# A minibinder against the dUTPase of Syntrophotalea carbinolica

The target was deoxyuridine 5'-triphosphate nucleotidohydrolase from Syntrophotalea carbinolica, an enzyme that hydrolyzes dUTP to dUMP.

Target sequence: MKTITIKVKRLHSKAMLPAYMSPHAAGMDLYACPDGEVVVKPGCRTIVPTGIALAIPVGYEGQVRPRSGLALHHGVTLVNTPGTIDADYRGELGIIIINHGDEDFVVSPGDRIAQLVIAPVHRAVLETVEELDETDRNEGGFGHTGF

The site consisted mostly of loops, with some strand and helix residues. The starting design was a 94-residue minibinder that met it with three helices.

Starting sequence: GFGPEDMDDEFWEEKDEIKEEAIESGEIQEFIEFTEELIAELEEQLEEFEAEARKKKKPTKVDIMMIRRVELKIAEAEFMLESLEELREEQKKQ

Modelled complex:
């Protein structure tokens, strides 16, 4: 199994560190670190601090993704997902959640509010051309219908 | 302490998923060792939170909530470990 080392800084002494829950998990749990409970009313959004900052190595990105349990049971997801964390970002990780449910959603300190996936990235060099190779899909995006 | 009645539906779903992964991979012992390491890491975090709270004359509400949160995570991981150990013992009987 390939691993990389990511330095993590607790910005608040009460922050919980991200953690994998199984040996083959693709993502680590991200935990909320607000100063107290945060209520998110239906249709509203808010940023939830995590109390941590990361030093992701060059060649990798962090992806902040919603948790399926929050989506299924509460209609709660993330506004900008996957949220990209660049290798040079040293600020606090903030999770922008939105409540698509019909009841208030409460975020308590220590709640699992998102997951963090670490992924390799490549930097593209673009070559401008007048023609592209044809493929079976070709211009048939979104269901491969060609409309 | 925390028991099964303190654990929500999401924990039970995750526990079932992890058990299925352990069965499918054939790596139950690796899952056990991982869970043991997770518990050790959580216990270390718990000690850190408790030490920070002891530095204060009166710990805040959030201090107490975070300690309880880590304690719950440890209990969840301990219950998962017990389930994986039972699975390992069941496989030995086959």
């Amino acid at each position: 199994m390939k691993t990389i080392t990511i330095k993590v800084k607790r910005l608040h002494s009460k922050a919980m560190l991200p953690a994998y829950m199984s040996p083959h998990a693709a993502g680590m749990d991200l935990y909320a670190c607000p100063d107290g409970e945060v209520v998110v009313k239906p249709g509203c959004r808010t940023i939830v601090p995590t109390g941590i900052a990361l030093a992701i190595p060059v060649g990798y990105e962090g992806q902040v993704r919603p948790r399926s349990g929050l989506a299924l049971h509460h209609g709660v997801t993330l506004v900008n997902t996957p949220g990209t964390i660049d290798a040079d970002y040293r600020g606090e990780l903030g999770i922008i959640i939105i409540n698509h449910g019909d009841e208030d959603f409460v975020v308590s300190p220590g709640d699992r509010i998102a997951q963090l996936v670490i992924a390799p990235v490549h930097r593209a060099v673009l070559e401008t051309v007048e023609e592209l190779d044809e493929t079976d899909r070709n211009e048939g995006g979104f269901g491969h219908t060609g409309f | 302490g925390f028991g099964p009645e303190d654990m929500d539906d999401e924990f039970w779903e995750e526990k079932d998923e992890i058990k299925e992964e352990a069965i499918e991979s054939g790596e139950i012992q690796e899952f056990i060792e991982f869970t043991e390491e997770l518990i050790a890491e959580l216990e270390e975090q718990l000690e850190e939170f408790e030490a920070e709270a002891r530095k204060k004359k009166k710990p805040t509400k959030v201090d107490i909530m975070m300690i309880r949160r880590v304690e719950l995570k440890i209990a969840e991981a301990e219950f998962m470990l017990e389930s994986l150990e039972e699975l390992r013992e069941e496989q030995k009987k086959q």

The structures were computed rather than measured, so every effect on binding is a prediction. Each mutant was made from, and compared with, the best design so far, called the incumbent. Target residues are marked as such; all others belong to the binder.

## Helix contacts with the target's loops

The first mutant, F34A with Q45E, was predicted to hurt binding badly. F34 had lain across target Y20, M21, S22 and P23, of which alanine reached only P23. E45 kept a hydrogen bond to the target L17 backbone and formed a salt bridge with target R10, so the missing ring was the likelier cause.

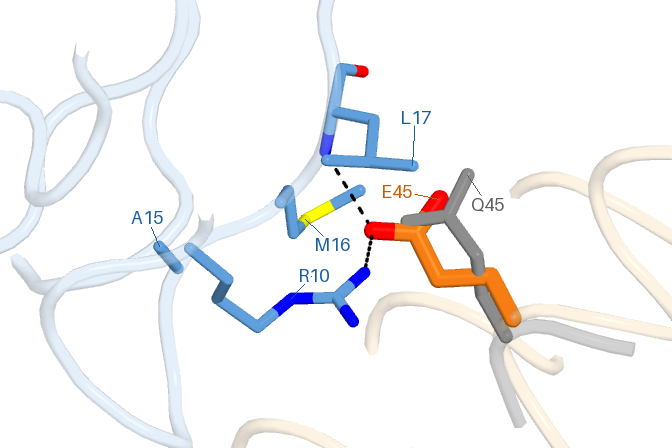
Q45E beside target R10, A15, M16 and L17, with the old side chain gray, the new one orange and target residues blue. Here and below, any dashes link polar atoms that lie close in one sampled model; the text follows the consensus of the predictions, so the two can differ.

With I18A and M65S, the modeled complex weakened. Alanine gave up the contact with target S22, serine only grazed target P109, and E21 lost its hydrogen bond to target S22. Both shorter side chains covered less surface, and either could have been responsible.

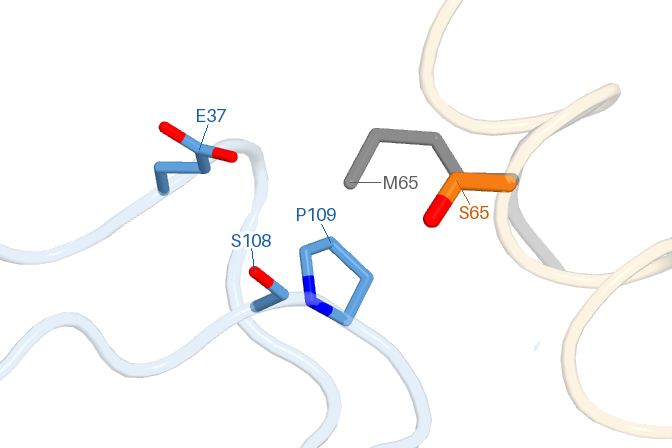
M65S beside target E37, S108 and P109.

For I18Q with V62F, the predicted outcome was a loss of affinity. Q18 stayed against target S22 and added a hydrogen bond to the target M21 backbone, while F62 kept valine's partners, target K14 and P109. E21 lost its hydrogen bond, but others appeared, so the contacts gave no clear explanation.

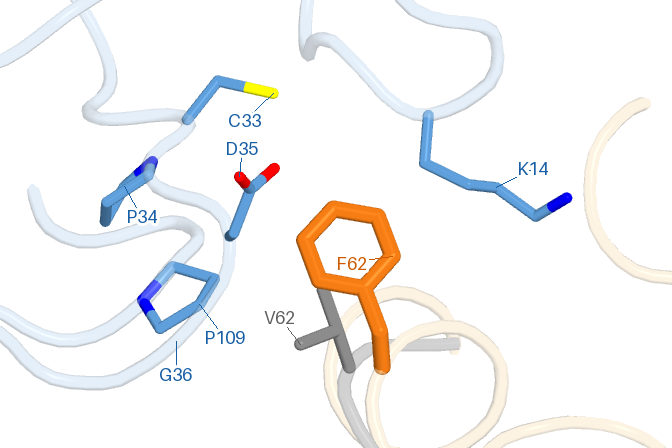
V62F beside target K14, P34, D35 and P109.

With F31L and F49D in place, predicted binding was far worse than the incumbent's. F31 had rested on target P23 and H24, and F49 on target K14, A15 and M16. The mutant could not be placed reliably, leaving its contacts unknown. Losing two aromatic rings, one for a charge, plausibly removed too much nonpolar surface.

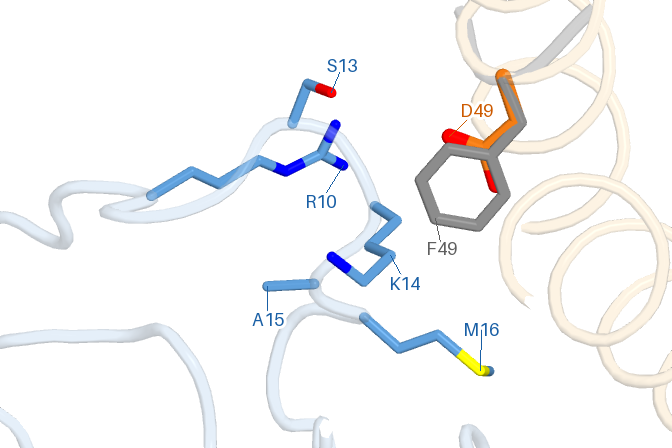
F49D with target S13, K14, A15 and M16.

Next to the incumbent, the I18N and M65K mutant was predicted to bind worse. K65 traded packing against target P109 for a salt bridge with target E37 and a hydrogen bond to target S108. N18 only brushed the target, and E13, E14 and E21 each lost a polar contact. The new bonds apparently did not repay these losses.

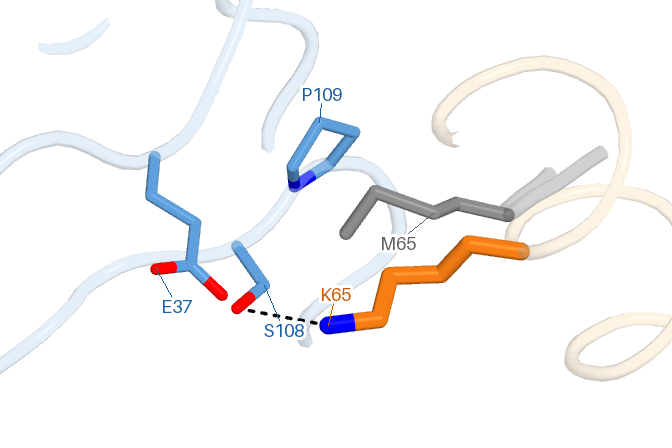
M65K beside target E37, S108 and P109.

E13L with F31M seemed, in the model, to hurt binding severely. Leucine could not keep E13's hydrogen bond to target H73. Methionine held target P23 but not H24, and E30 slipped off target P23. A flexible chain may have replaced the flat ring poorly, though neither change was tested alone.

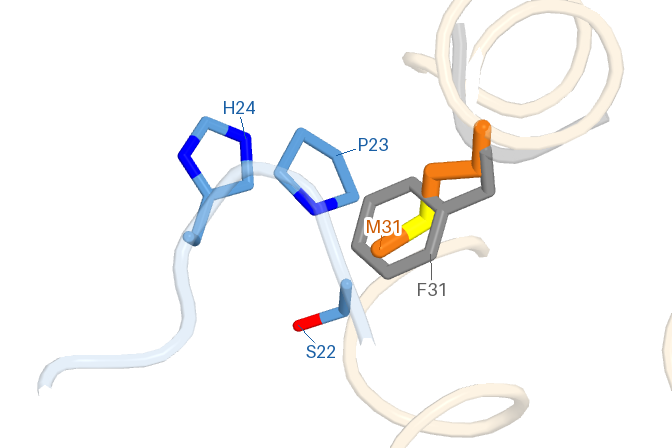
F31M beside target S22, P23 and H24.

Owing to I18L and F34G together, the predicted complex weakened greatly. L18 still lay against target S22, but glycine kept none of F34's contacts, and E21 and E30 lost theirs too. As with F34A, this pointed to the ring, and glycine may also have loosened helix 2.

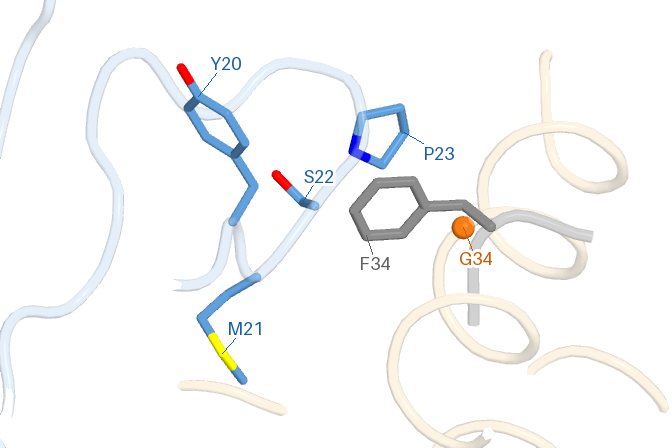
F34G beside target Y20, M21, S22 and P23.

For I18N with E30S, the prediction was lower affinity. Packing against target S22 and P23, respectively, dwindled to a light touch, and E21 shifted from target S22 to H24. Short polar side chains seemed to cover this loop poorly. The starting design remained the incumbent.

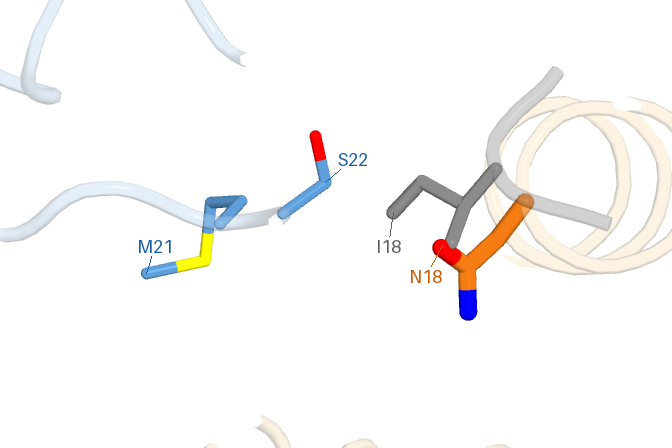
I18N beside target M21 and S22.

## Charged patches and the neighboring rings

With E30L and K73E in place, the target was engaged better in the model, and this mutant became the incumbent. K73 had sat near the like charge of target R112, whereas E73 formed a salt bridge with it and a hydrogen bond to target Y31. L30 kept the contact with target P23. The charge reversal was the more obvious explanation, but it was not isolated.

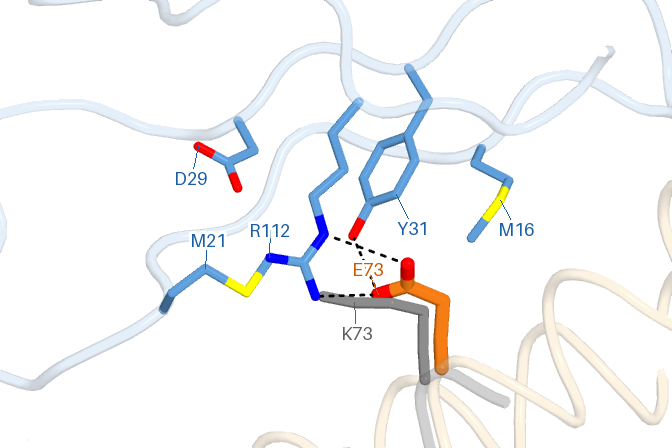
K73E beside target D29, Y31 and R112.

Next to that incumbent, the E14R and Q45R mutant was predicted to bind better, and both changes were carried forward. E14 had paired with target R112 but lain near the acidic target D29; R14 formed a salt bridge with that aspartate and leaned on target M21. R45 exchanged glutamine's bonds to target R10 and L17 for backbone hydrogen bonds at target S13 and A15, plus packing on target M16. D63 also gained a salt bridge with target K14. These gains apparently outweighed placing arginines near target R10, R67 and R112.

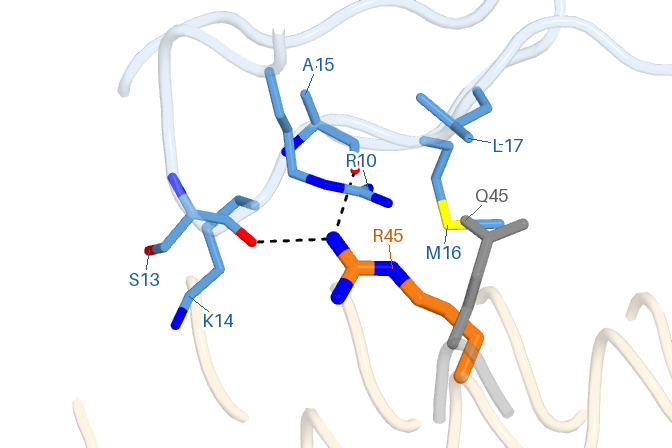
Q45R beside target R10, S13, A15, M16 and L17.

F31Y with F49V was predicted to hurt binding. Y31 preserved the contacts with target P23 and H24, but valine fell short of target K14 and M16, and R45 also came away from target M16. Suspicion therefore fell mainly on the loss of F49.

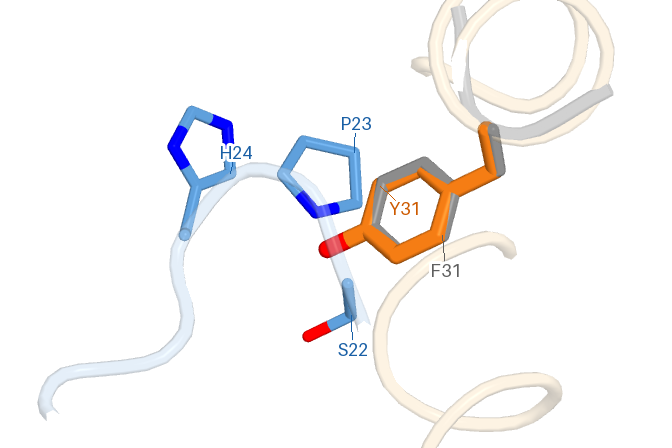
F31Y beside target S22, P23 and H24.

With R14M and R45Q, the modeled complex weakened. M14 kept the packing on target M21 but could not pair with target D29, and Q45 returned to target R10 and L17. Removing the like charges brought no net benefit, suggesting that the polar bonds of one or both arginines were worth the repulsion.

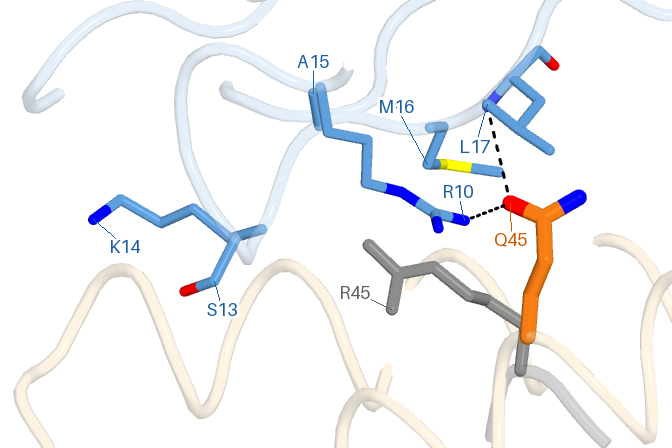
R45Q beside target R10, S13, A15, M16 and L17.

For L30E with F31Y, predicted affinity was about unchanged, and the incumbent stayed. E30 lay against target P23 and H24 and took over E27's hydrogen bond to that histidine, while Y31 covered target S22 through H24. This tolerance supported F49V as the earlier liability and K73E as the earlier benefit.

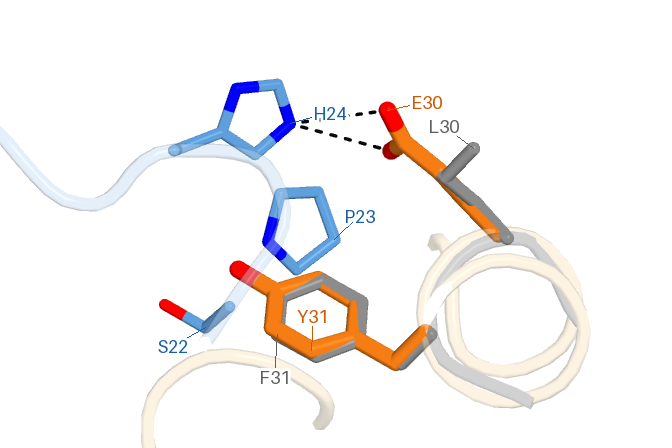
L30E and F31Y beside target S22, P23 and H24.

## Target Y31 and the surrounding loops

With L38R and V62L in place, predicted binding improved, making this mutant the incumbent. L38 had hardly reached the target, whereas the longer arginine donated a hydrogen bond to target Y31. L62 retained target K14 and P109 and added target D35. Extra reach at either position could have explained the gain.

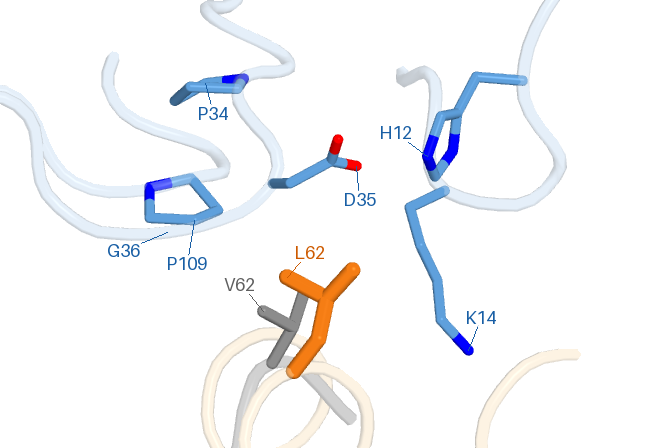
V62L beside target K14, D35 and P109.

Against the new incumbent, the F31G and F34P mutant was predicted to bind far worse. Together the rings had covered target Y20 through H24; now G31 merely skimmed target P23 and P34 made no lasting contact. Glycine and proline also tend to destabilize helices, which may have compounded the loss.

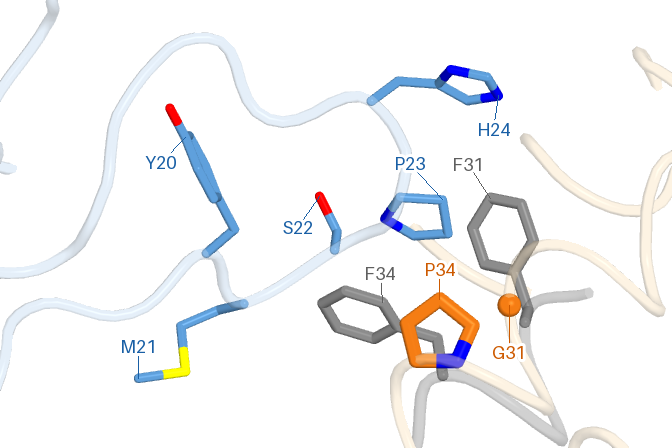
F31G and F34P beside target Y20 through H24.

E27N with D63Q appeared to hurt binding in the model. N27 lost the hydrogen bond to target H24, and Q63 lost the salt bridge with target K14. Neither amide found another steady partner, suggesting that at least one of the acids was useful.

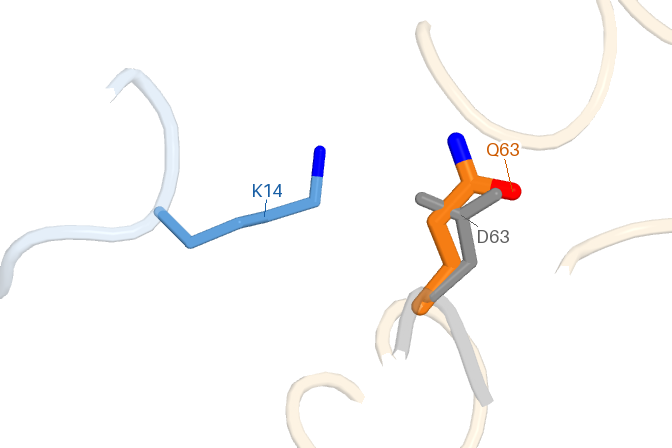
D63Q beside target K14.

With R45Q and E73Y, the predicted complex held about as well as before, and the incumbent was kept. Q45 lost arginine's backbone hydrogen bonds, though E48 regained a salt bridge with target R10. Y73 spread over target M16, Y31, G110 and R112 and hydrogen-bonded to the target G110 backbone. A gain at position 73 may have offset a loss at 45.

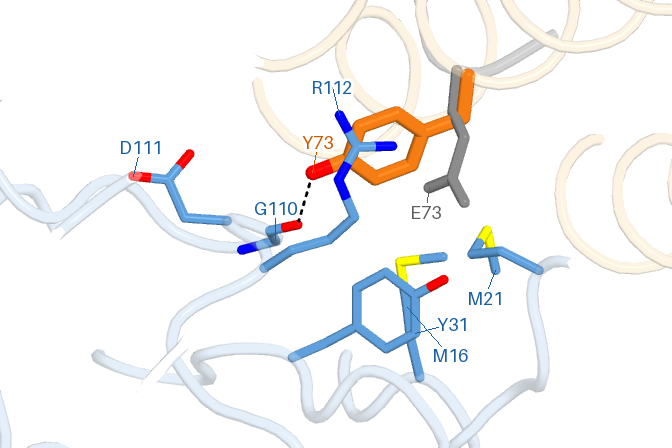
E73Y beside target M16, Y31, G110 and R112.

For E21Y with R45D, the predicted outcome was a loss of affinity. Tyrosine gave up E21's hydrogen bond to target S22 without replacing it. The short aspartate lost the bonds to the target S13 and A15 backbone and did not pair with target R10, so reach seemed to matter more than complementary charge.

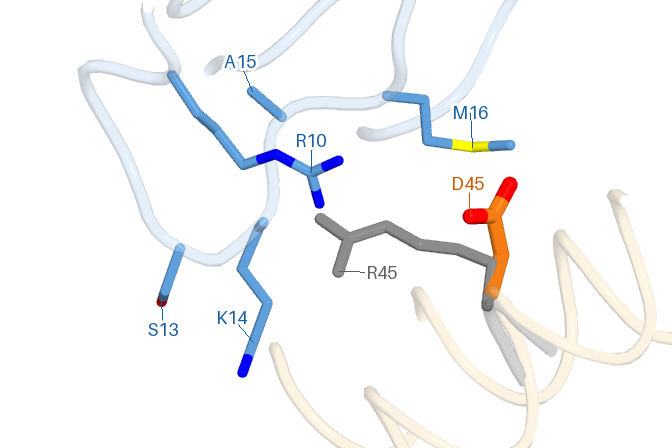
R45D beside target R10, S13, A15 and M16.

## The whole interface

The best design was the L38R and V62L mutant, which also carried E14R, E30L, Q45R and K73E. It was predicted to bind far better than the starting design, and its interface was modeled with confidence.

Final sequence: GFGPEDMDDEFWERKDEIKEEAIESGEIQLFIEFTEERIAELEERLEEFEAEARKKKKPTKLDIMMIRRVELEIAEAEFMLESLEELREEQKKQ

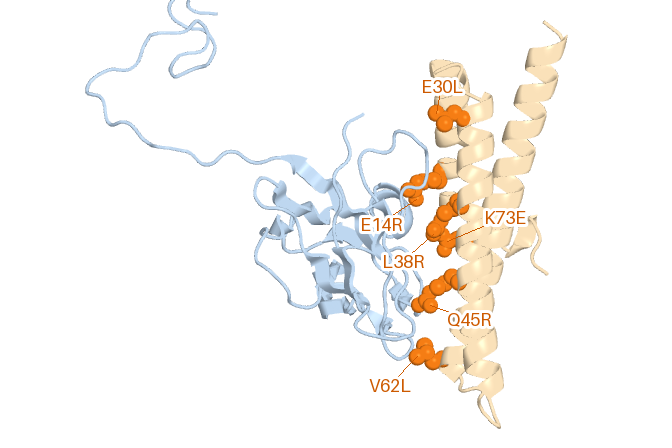
The final complex, with the target pale blue, the binder pale orange and side chains that differ from the start as orange spheres.

The predictions favored an aromatic face on helix 2: F34 across target Y20 through P23, phenylalanine or tyrosine at 31 against target P23 and H24, and F49 on target K14 and M16. Nonpolar I18, L62 and M65 supported it, as did M66 and V70, which were never varied. Position 30 accepted leucine or glutamate.

Around that face, the predictions favored long polar side chains with specific partners: R14 for target D29, R38 for target Y31, and R45 for the target S13 and A15 backbone. Beside target R112, position 73 appeared to suit glutamate or tyrosine rather than lysine. The acids E21, E27 and D63 seemed worth keeping for target S22, H24 and K14, respectively.

The predictions argued most strongly against removing the rings, since every large loss included a nonaromatic replacement at 31 or 34. They also disfavored mutants with small or polar residues at 18, serine or lysine at 65, or aspartate at 45. Because all changes came in pairs, these preferences for single positions remained inferences.